Nanobody substitutions against RecQ-mediated genome instability protein 2

The target was RecQ-mediated genome instability protein 2 from Acanthomorphata, the spiny-rayed fishes. The site was a hydrophobic patch on its strands, bordered by acidic residues, loops and part of a helix.

Target sequence: MNTATGERKRPPPVKVLSGQLRTAKENRGKADSGDGWSVKLGKGRSLAVSLVWMQGTVVEVQIDRNTVLLMDETGTFGVQGVNSIPKGKPCLSQGKYVMVMGVILAVSPEPVIRAVKMADLSELAALHRRMWKLEVEELQQLLA

Starting nanobody: EVQLVESGGGLVQAGGSLRLSCVASGIGANLNYMAWYRQPPGNERDWVATIVNTYINYADSVKGRFTVSRDNAKNTLYLQMNSLEPEDTATYYCWDYYRNIWGQGTLVTVSS

Predicted complex (target, then binder):
């Protein structure tokens, strides 16, 4: 018995841009424990996604200090629950460049994810920012 | 209570320009996190641009043609739209993130 009956393994995170989340379709109406989101990968392909890897510049740390707003090349997205990350969060302030892994909570009017892991990439932010779209496209090509 | 009112829409020929305004009124109004969306006839609302503090980003379809600006003294958000195309025909809405409120919209029609 390799997997317990009824147990669901978390799929590996998928690299995405915020704009791809904005057009994602939710499967919520079925009231099952399915993945929840279908993200278009370009050229008519799509992928079921719930755990994502994203990067962005911190453009706002909200008053509750538990939500931050990030901006990537394709838009803005919210990151909730940063104080609940088991290994802790990096120091977050406007202008920091970060990587975040999280679970999609909403896609409209702006995408929102719940943070699972975050890392500060600010030391090489220009390089990370320049390469991120290519990294997203490369991984998504391999998953298609 | 904060209210948003868009204006400046109208009929314009392809290649033309319009400037939309979104005036925020009411106690506590501010424009720190605002966005422009548009809803083409018979379609869902599409993201156009966002301004958060000093950061601005645009949808790919409007980059280089549209510019967002803000005049805090007038509590007004602007969308300057240049090189308009028929595909830009839509009702344009401003959105206040923190209050989660929308304006009534202003219609832009771009004829070929």
């Amino acid at each position: 018995m390799n997997t317990a009956t009824g147990e669901r393994k978390r799929p590996p995170p998928v690299k995405v841009l915020s704009g791809q989340l904005r057009t994602a379709k939710e499967n919520r109406g079925k009231a099952d424990s399915g993945d929840g989101w279908s993200v278009k990968l370009g050229k008519g392909r799509s992928l079921a996604v719930s755990l994502v890897w994203m990067q962005g510049t911190v453009v706002e740390v909200q008053i509750d200090r538990n939500t931050v707003l990030l901006m990537d090349e394709t838009g803005t997205f919210g990151v909730q629950g940063v104080n609940s990350i088991p290994k802790g969060k990096p120091c977050l302030s406007q202008g920091k460049y970060v990587m975040v892994m999280g679970v999609i909570l909403a896609v409209s009017p702006e995408p929102v994810i719940r943070a699972v892991k975050m890392a500060d990439l600010s030391e090489l932010a220009a390089l990370h920012r320049r390469m991120w779209k290519l990294e997203v496209e490369e991984l998504q090509q391999l998953l298609a | 209570e904060v209210q948003l009112v868009e204006s400046g829409g109208g009929l314009v020929q392809a290649g033309g320009s319009l400037r939309l305004s979104c005036v925020a009124s009411g106690i506590g109004a501010n424009l720190n996190y605002m966005a422009w969306y548009r809803q083409p006839p018979g379609n869902e609302r599409d993201w156009v641009a966002t301004i958060v503090n000093t950061y601005i980003n645009y949808a790919d379809s409007v980059k280089g043609r549209f510019t967002v600006s803000r005049d805090n003294a007038k509590n007004t958000l602007y969308l300057q739209m240049n090189s308009l195309e028929p595909e830009d025909t839509a009702t344009y809405y401003c959105w206040d993130y923190y209050r989660n409120i929308w304006g009534q919209g202003t219609l832009v029609t771009v004829s070929s």

All structures and binding changes here were computed rather than measured, and reflect how a model judged each variant's interface. Numbering is sequential along each chain, with no antibody scheme.

The first mutant was Y33R+Y97R, in CDR1 and CDR3. Both tyrosines had rested on target L69, and Y97 had hydrogen bonded to target Q62. Under this variant, interaction with the target was predicted to be favoured, and it became the current lead. R33 formed a salt bridge with target E60, while R97 formed one with target E110 and still lay against L69. Matching those negative charges probably helped, though neither arginine was tested alone.

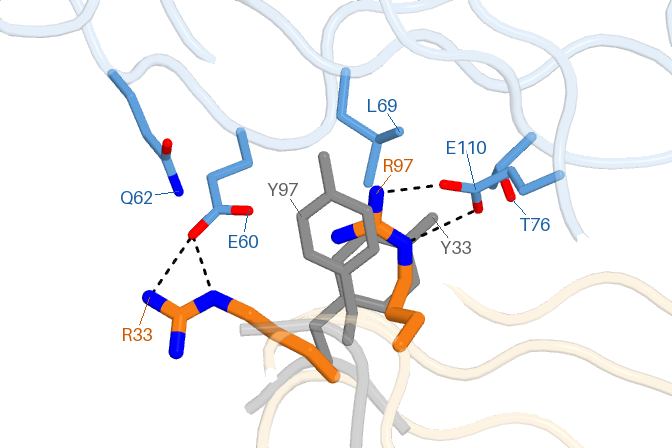
Y33R+Y97R near target E60, L69 and E110, with old side chains gray, new ones orange and target residues blue. Each close-up shows one of several predicted models, with close polar atoms joined by dashes; only those that persist from model to model count as bonds in the text.

Y55M replaced a CDR2 tyrosine that covered target V59, M71 and Q94 and hydrogen bonded to the target's G95 backbone. Predicted affinity fell sharply relative to the current lead. Methionine reached only V59, and binder N53 and N57 each lost a bond to target backbone. The broad ring probably braced this loop better than a flexible chain could.

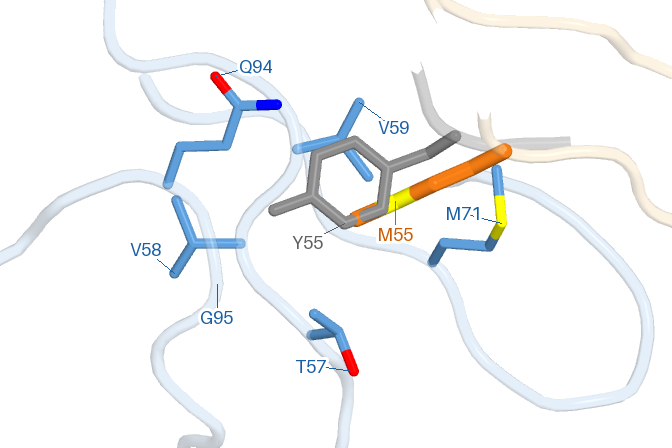
Y55M beside target V59, M71, Q94 and G95.

Next came N57I+W95Y. In CDR2, N57 had touched target M71 and bonded to the backbone of target D72 and E73; in CDR3, W95 had covered target P109 and E110. The result was a looser predicted binder than the lead. Isoleucine met target M71 and G75 without those bonds, and tyrosine kept only P109. Either loss could have mattered.

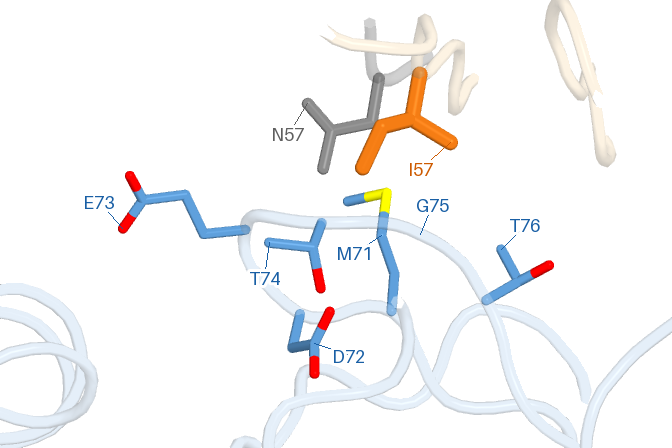
N57I beside target M71, D72, E73 and G75.

R33Y+N53R changed the arginine paired with target E60 and a CDR2 asparagine bonded to the target's V59 backbone. In the model, it badly underperformed the lead. Y33 still touched E60, and R53 bonded to target Q94 instead. The missing salt bridge was a plausible cause, though R53 may have contributed.

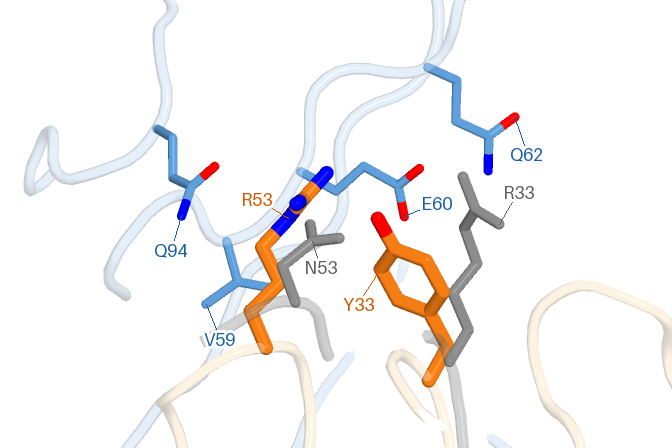
R33Y+N53R near target V59, E60 and Q94.

R33Y+V52L altered that same partner of target E60 and a CDR2 valine seated on target V59 and L69. The complex was predicted to be far less stable. No reliable pose emerged, so contacts could not explain the result.

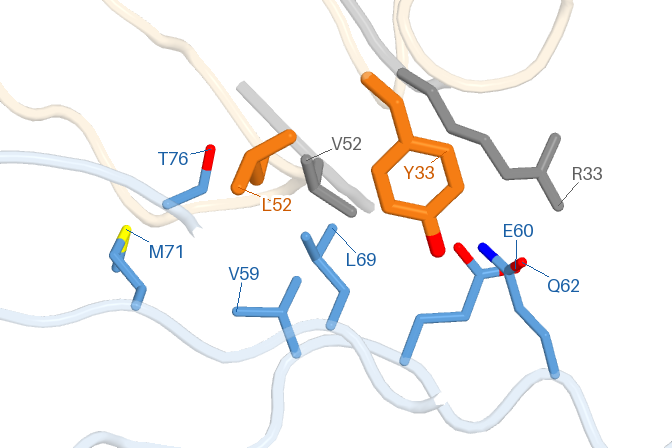
R33Y+V52L near target V59, E60 and L69.

Y55M+I56L replaced the ring spanning target V59, M71 and Q94, along with a neighbour that grazed M71. With both installed, the nanobody was a much inferior predicted binder. M55 reached V59 and Q94 but lost M71 and the bond to target G95, while L56 remained peripheral. Y55M had done similar damage alone, making it the likely cause.

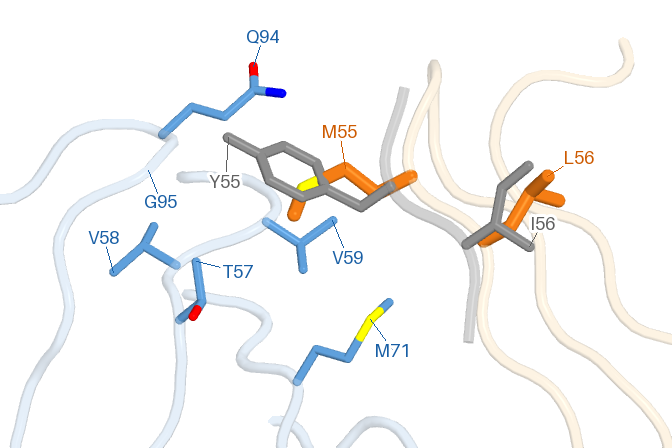
Y55M+I56L near target V59, M71 and Q94.

V52L alone added one carbon to the side chain resting on target V59 and L69. Modelled interaction was strongly disfavoured, and the binder could not be placed with confidence. Valine apparently fitted a space that the longer, differently branched leucine did not.

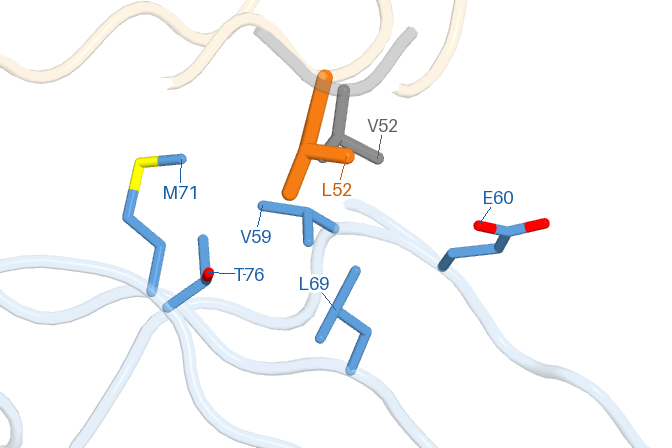
V52L beside target V59, L69 and M71.

In CDR2, N53S+Y58R changed the asparagine bonded to the target's V59 backbone and a tyrosine that brushed target E73. Predicted affinity was roughly maintained, and the lead stayed. S53 bonded to target Q94, while R58 found no lasting partner. The V59 bond therefore seemed replaceable.

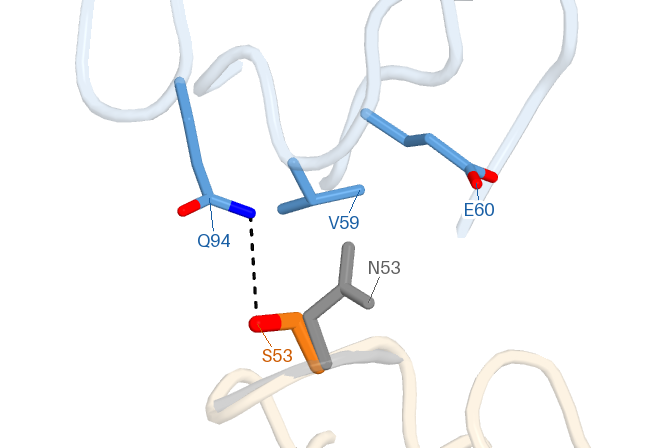
N53S near target V59, E60 and Q94.

T54K replaced a CDR2 threonine that had no consistent target contact. This gave a tighter predicted binder, which became the current lead. The lysine only skimmed target Q94, so direct contacts explained little. Extra positive charge near an acidic surface may have helped.

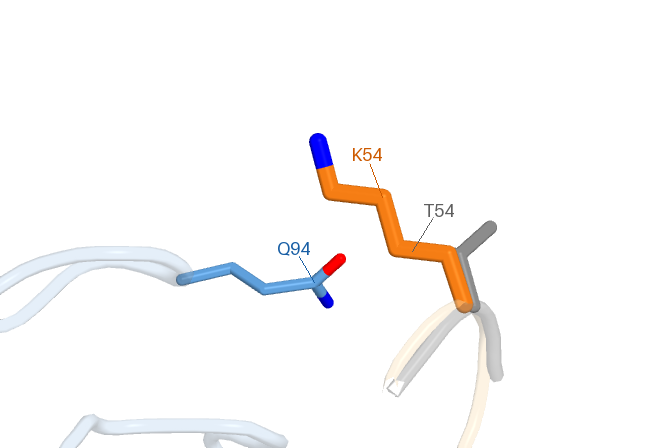
T54K beside target Q94.

T50N+R97Y changed a CDR2 threonine lying on target T76 and the arginine that now bridged target E60 and E110. It fell far short of the lead in the prediction and had no dependable pose. Losing the charge pairs was a reasonable suspect, but the effect of N50 could not be separated.

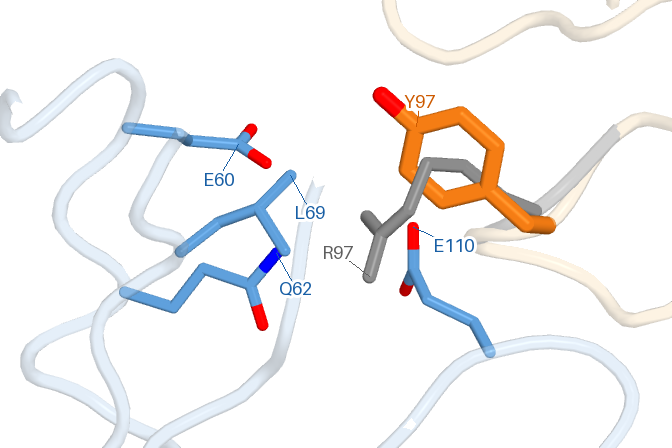
R97Y, overlaid on the earlier pose, near target E60, L69 and E110.

R33Y+W95V exchanged the partner of target E60 and the tryptophan over target P109 and E110. The expected complex was much less stable, and its geometry was uncertain. Removal of the charge, the large ring or both could have been responsible.

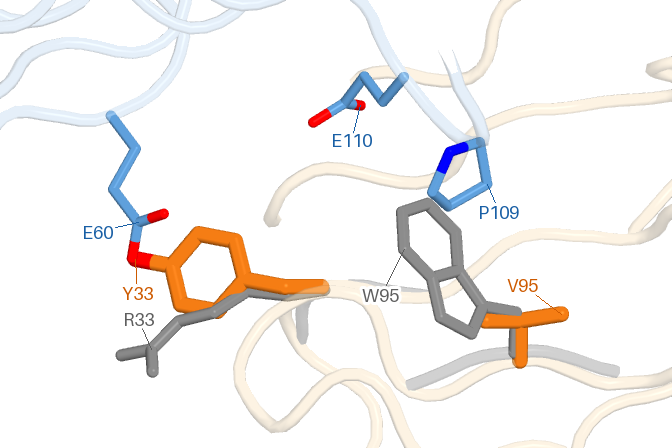
R33Y+W95V, overlaid on the earlier pose, near target E60, P109 and E110.

N57T+N100D replaced the asparagine touching target M71 and the D72 and E73 backbone, plus a CDR3 residue that grazed target P109. With these installed, the nanobody was a superior predicted binder and became the current lead. Binder T57 lay against target M71 and G75, D100 had no steady contact, and framework Y37 gained a hydrogen bond to target R22. The old backbone bonds were evidently dispensable, though neither substitution could be credited alone.

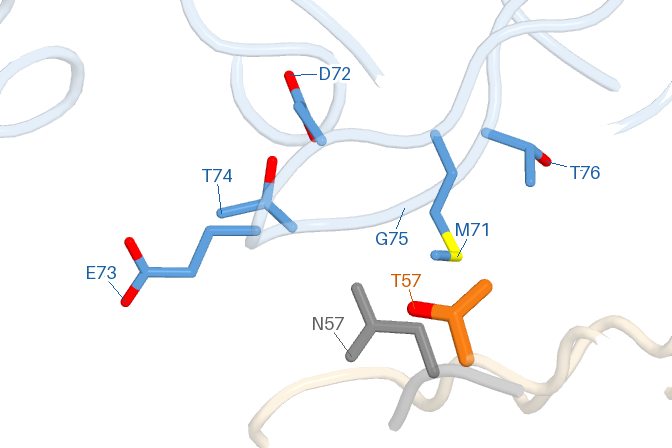
N57T beside target M71, D72, E73 and G75.

V52H+N53S changed the valine now touching target V59, E60 and L69, and the asparagine bonded to target V59 and Q94. Interaction was predicted to be heavily disfavoured, with no trustworthy pose. Since S53 had been tolerated earlier and L52 had not, the bulky, polar histidine was the likelier problem.

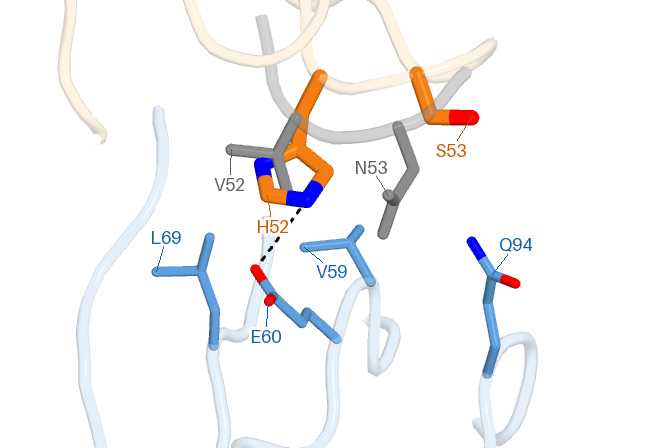
V52H+N53S near target V59, E60, L69 and Q94.

R33K+N53L swapped the arginine at target E60 and that same asparagine. Computed affinity dropped steeply against the lead. Lysine kept the salt bridge, but leucine made neither hydrogen bond, and binder Y98 lost contacts with target Q62 and R65. Position 53 may have needed a polar group, or position 33 the reach of arginine.

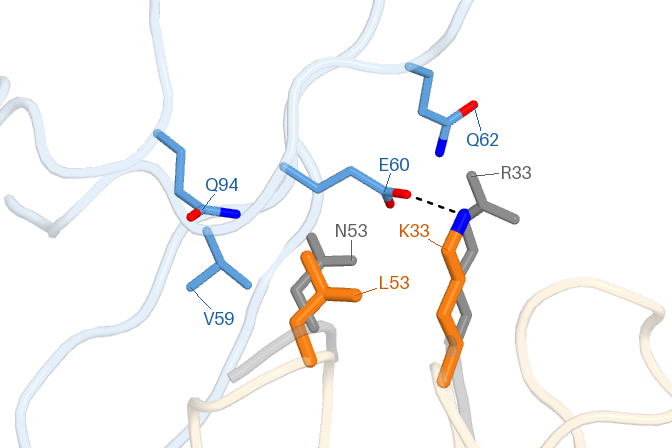
R33K+N53L near target V59, E60, Q62 and Q94.

Y55R+R97G replaced the ring on target V59, M71 and Q94 and the arginine on target L69 and E110. The result was a far looser predicted binder that could not be reliably positioned. Putting charge on a hydrophobic patch and deleting a salt bridge could each have hurt.

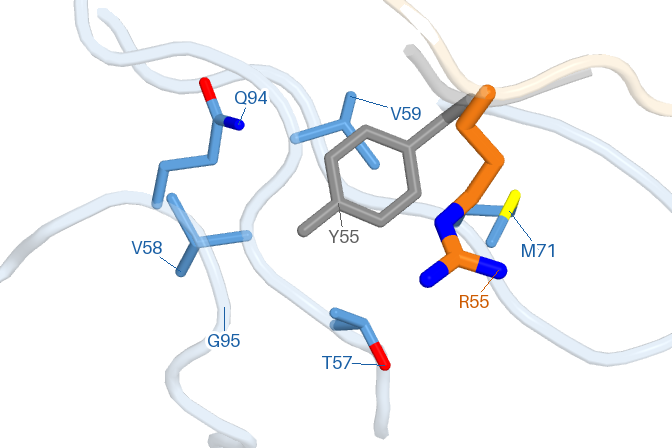
Y55R, overlaid on the earlier pose, near target V59, M71 and Q94.

N53R+Y55R changed two CDR2 residues that both contacted target V59 and Q94. It greatly underperformed the lead in the model, again without a settled pose. Positive charge apparently did not help just anywhere, and two long arginines probably suited this patch poorly.

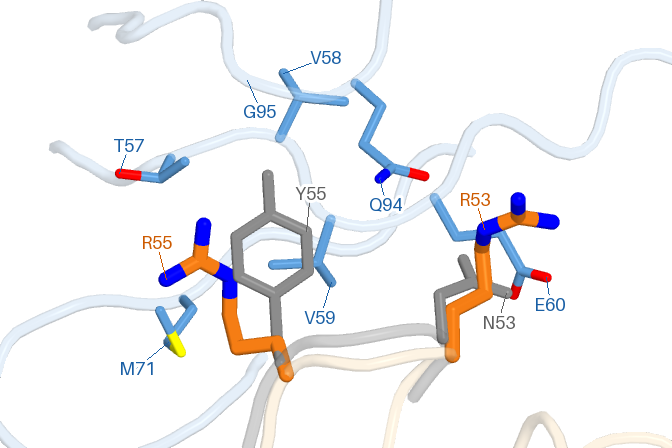
N53R+Y55R, overlaid on the earlier pose, near target V59, M71 and Q94.

T57Q lengthened the binder residue lying on target M71 and G75. The complex was predicted to be about as stable as before, so threonine stayed. Glutamine touched target M71 and E73 and restored the bond to the D72 backbone, while binder Y37 lost its bond to target R22. These changes may have offset each other.

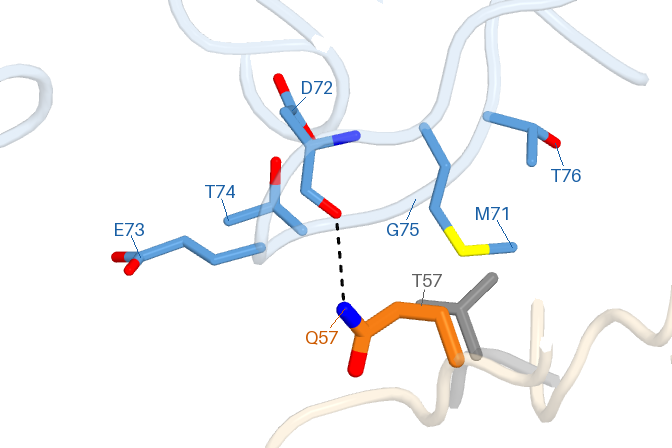
T57Q beside target M71, D72, E73 and G75.

The best design carried Y33R+T54K+N57T+Y97R+N100D. It was predicted to bind far better than the starting nanobody, with a confidently modelled interface.

Final sequence: EVQLVESGGGLVQAGGSLRLSCVASGIGANLNRMAWYRQPPGNERDWVATIVNKYITYADSVKGRFTVSRDNAKNTLYLQMNSLEPEDTATYYCWDRYRDIWGQGTLVTVSS

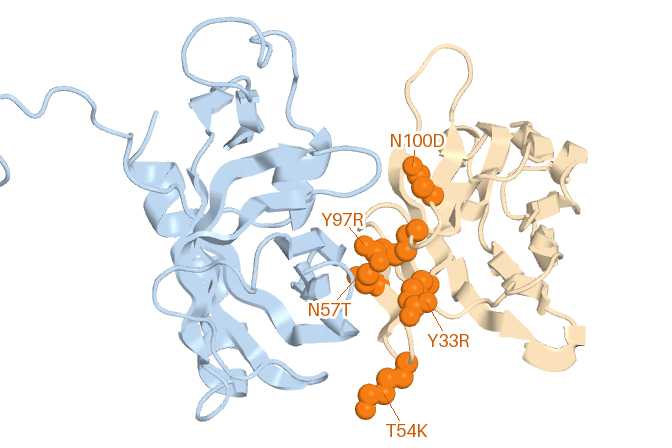
The final complex, with the target pale blue, the binder pale orange and the substituted side chains as orange spheres.

Overall, the predictions favoured arginines at binder positions 33 and 97, facing target E60 and E110. On the hydrophobic patch of target V59, L69 and M71, they favoured a compact valine at binder position 52 and a tyrosine at 55. A small polar residue suited position 53, lysine helped at 54, and threonine or glutamine served at 57, both in the presence of binder D100. Around this core, binder Y37, W95 and W102 gathered on target P109, binder W47 covered target R22, T74 and G75, and binder Y98 met target Q62 and R65, although of these only W95 was varied.

The clearest things to avoid were enlarging V52 and replacing the ring of Y55. The predictions also went against every mutant that gave up R33, R97 or W95, or put arginine or leucine at 53, but those changes always came paired with another substitution.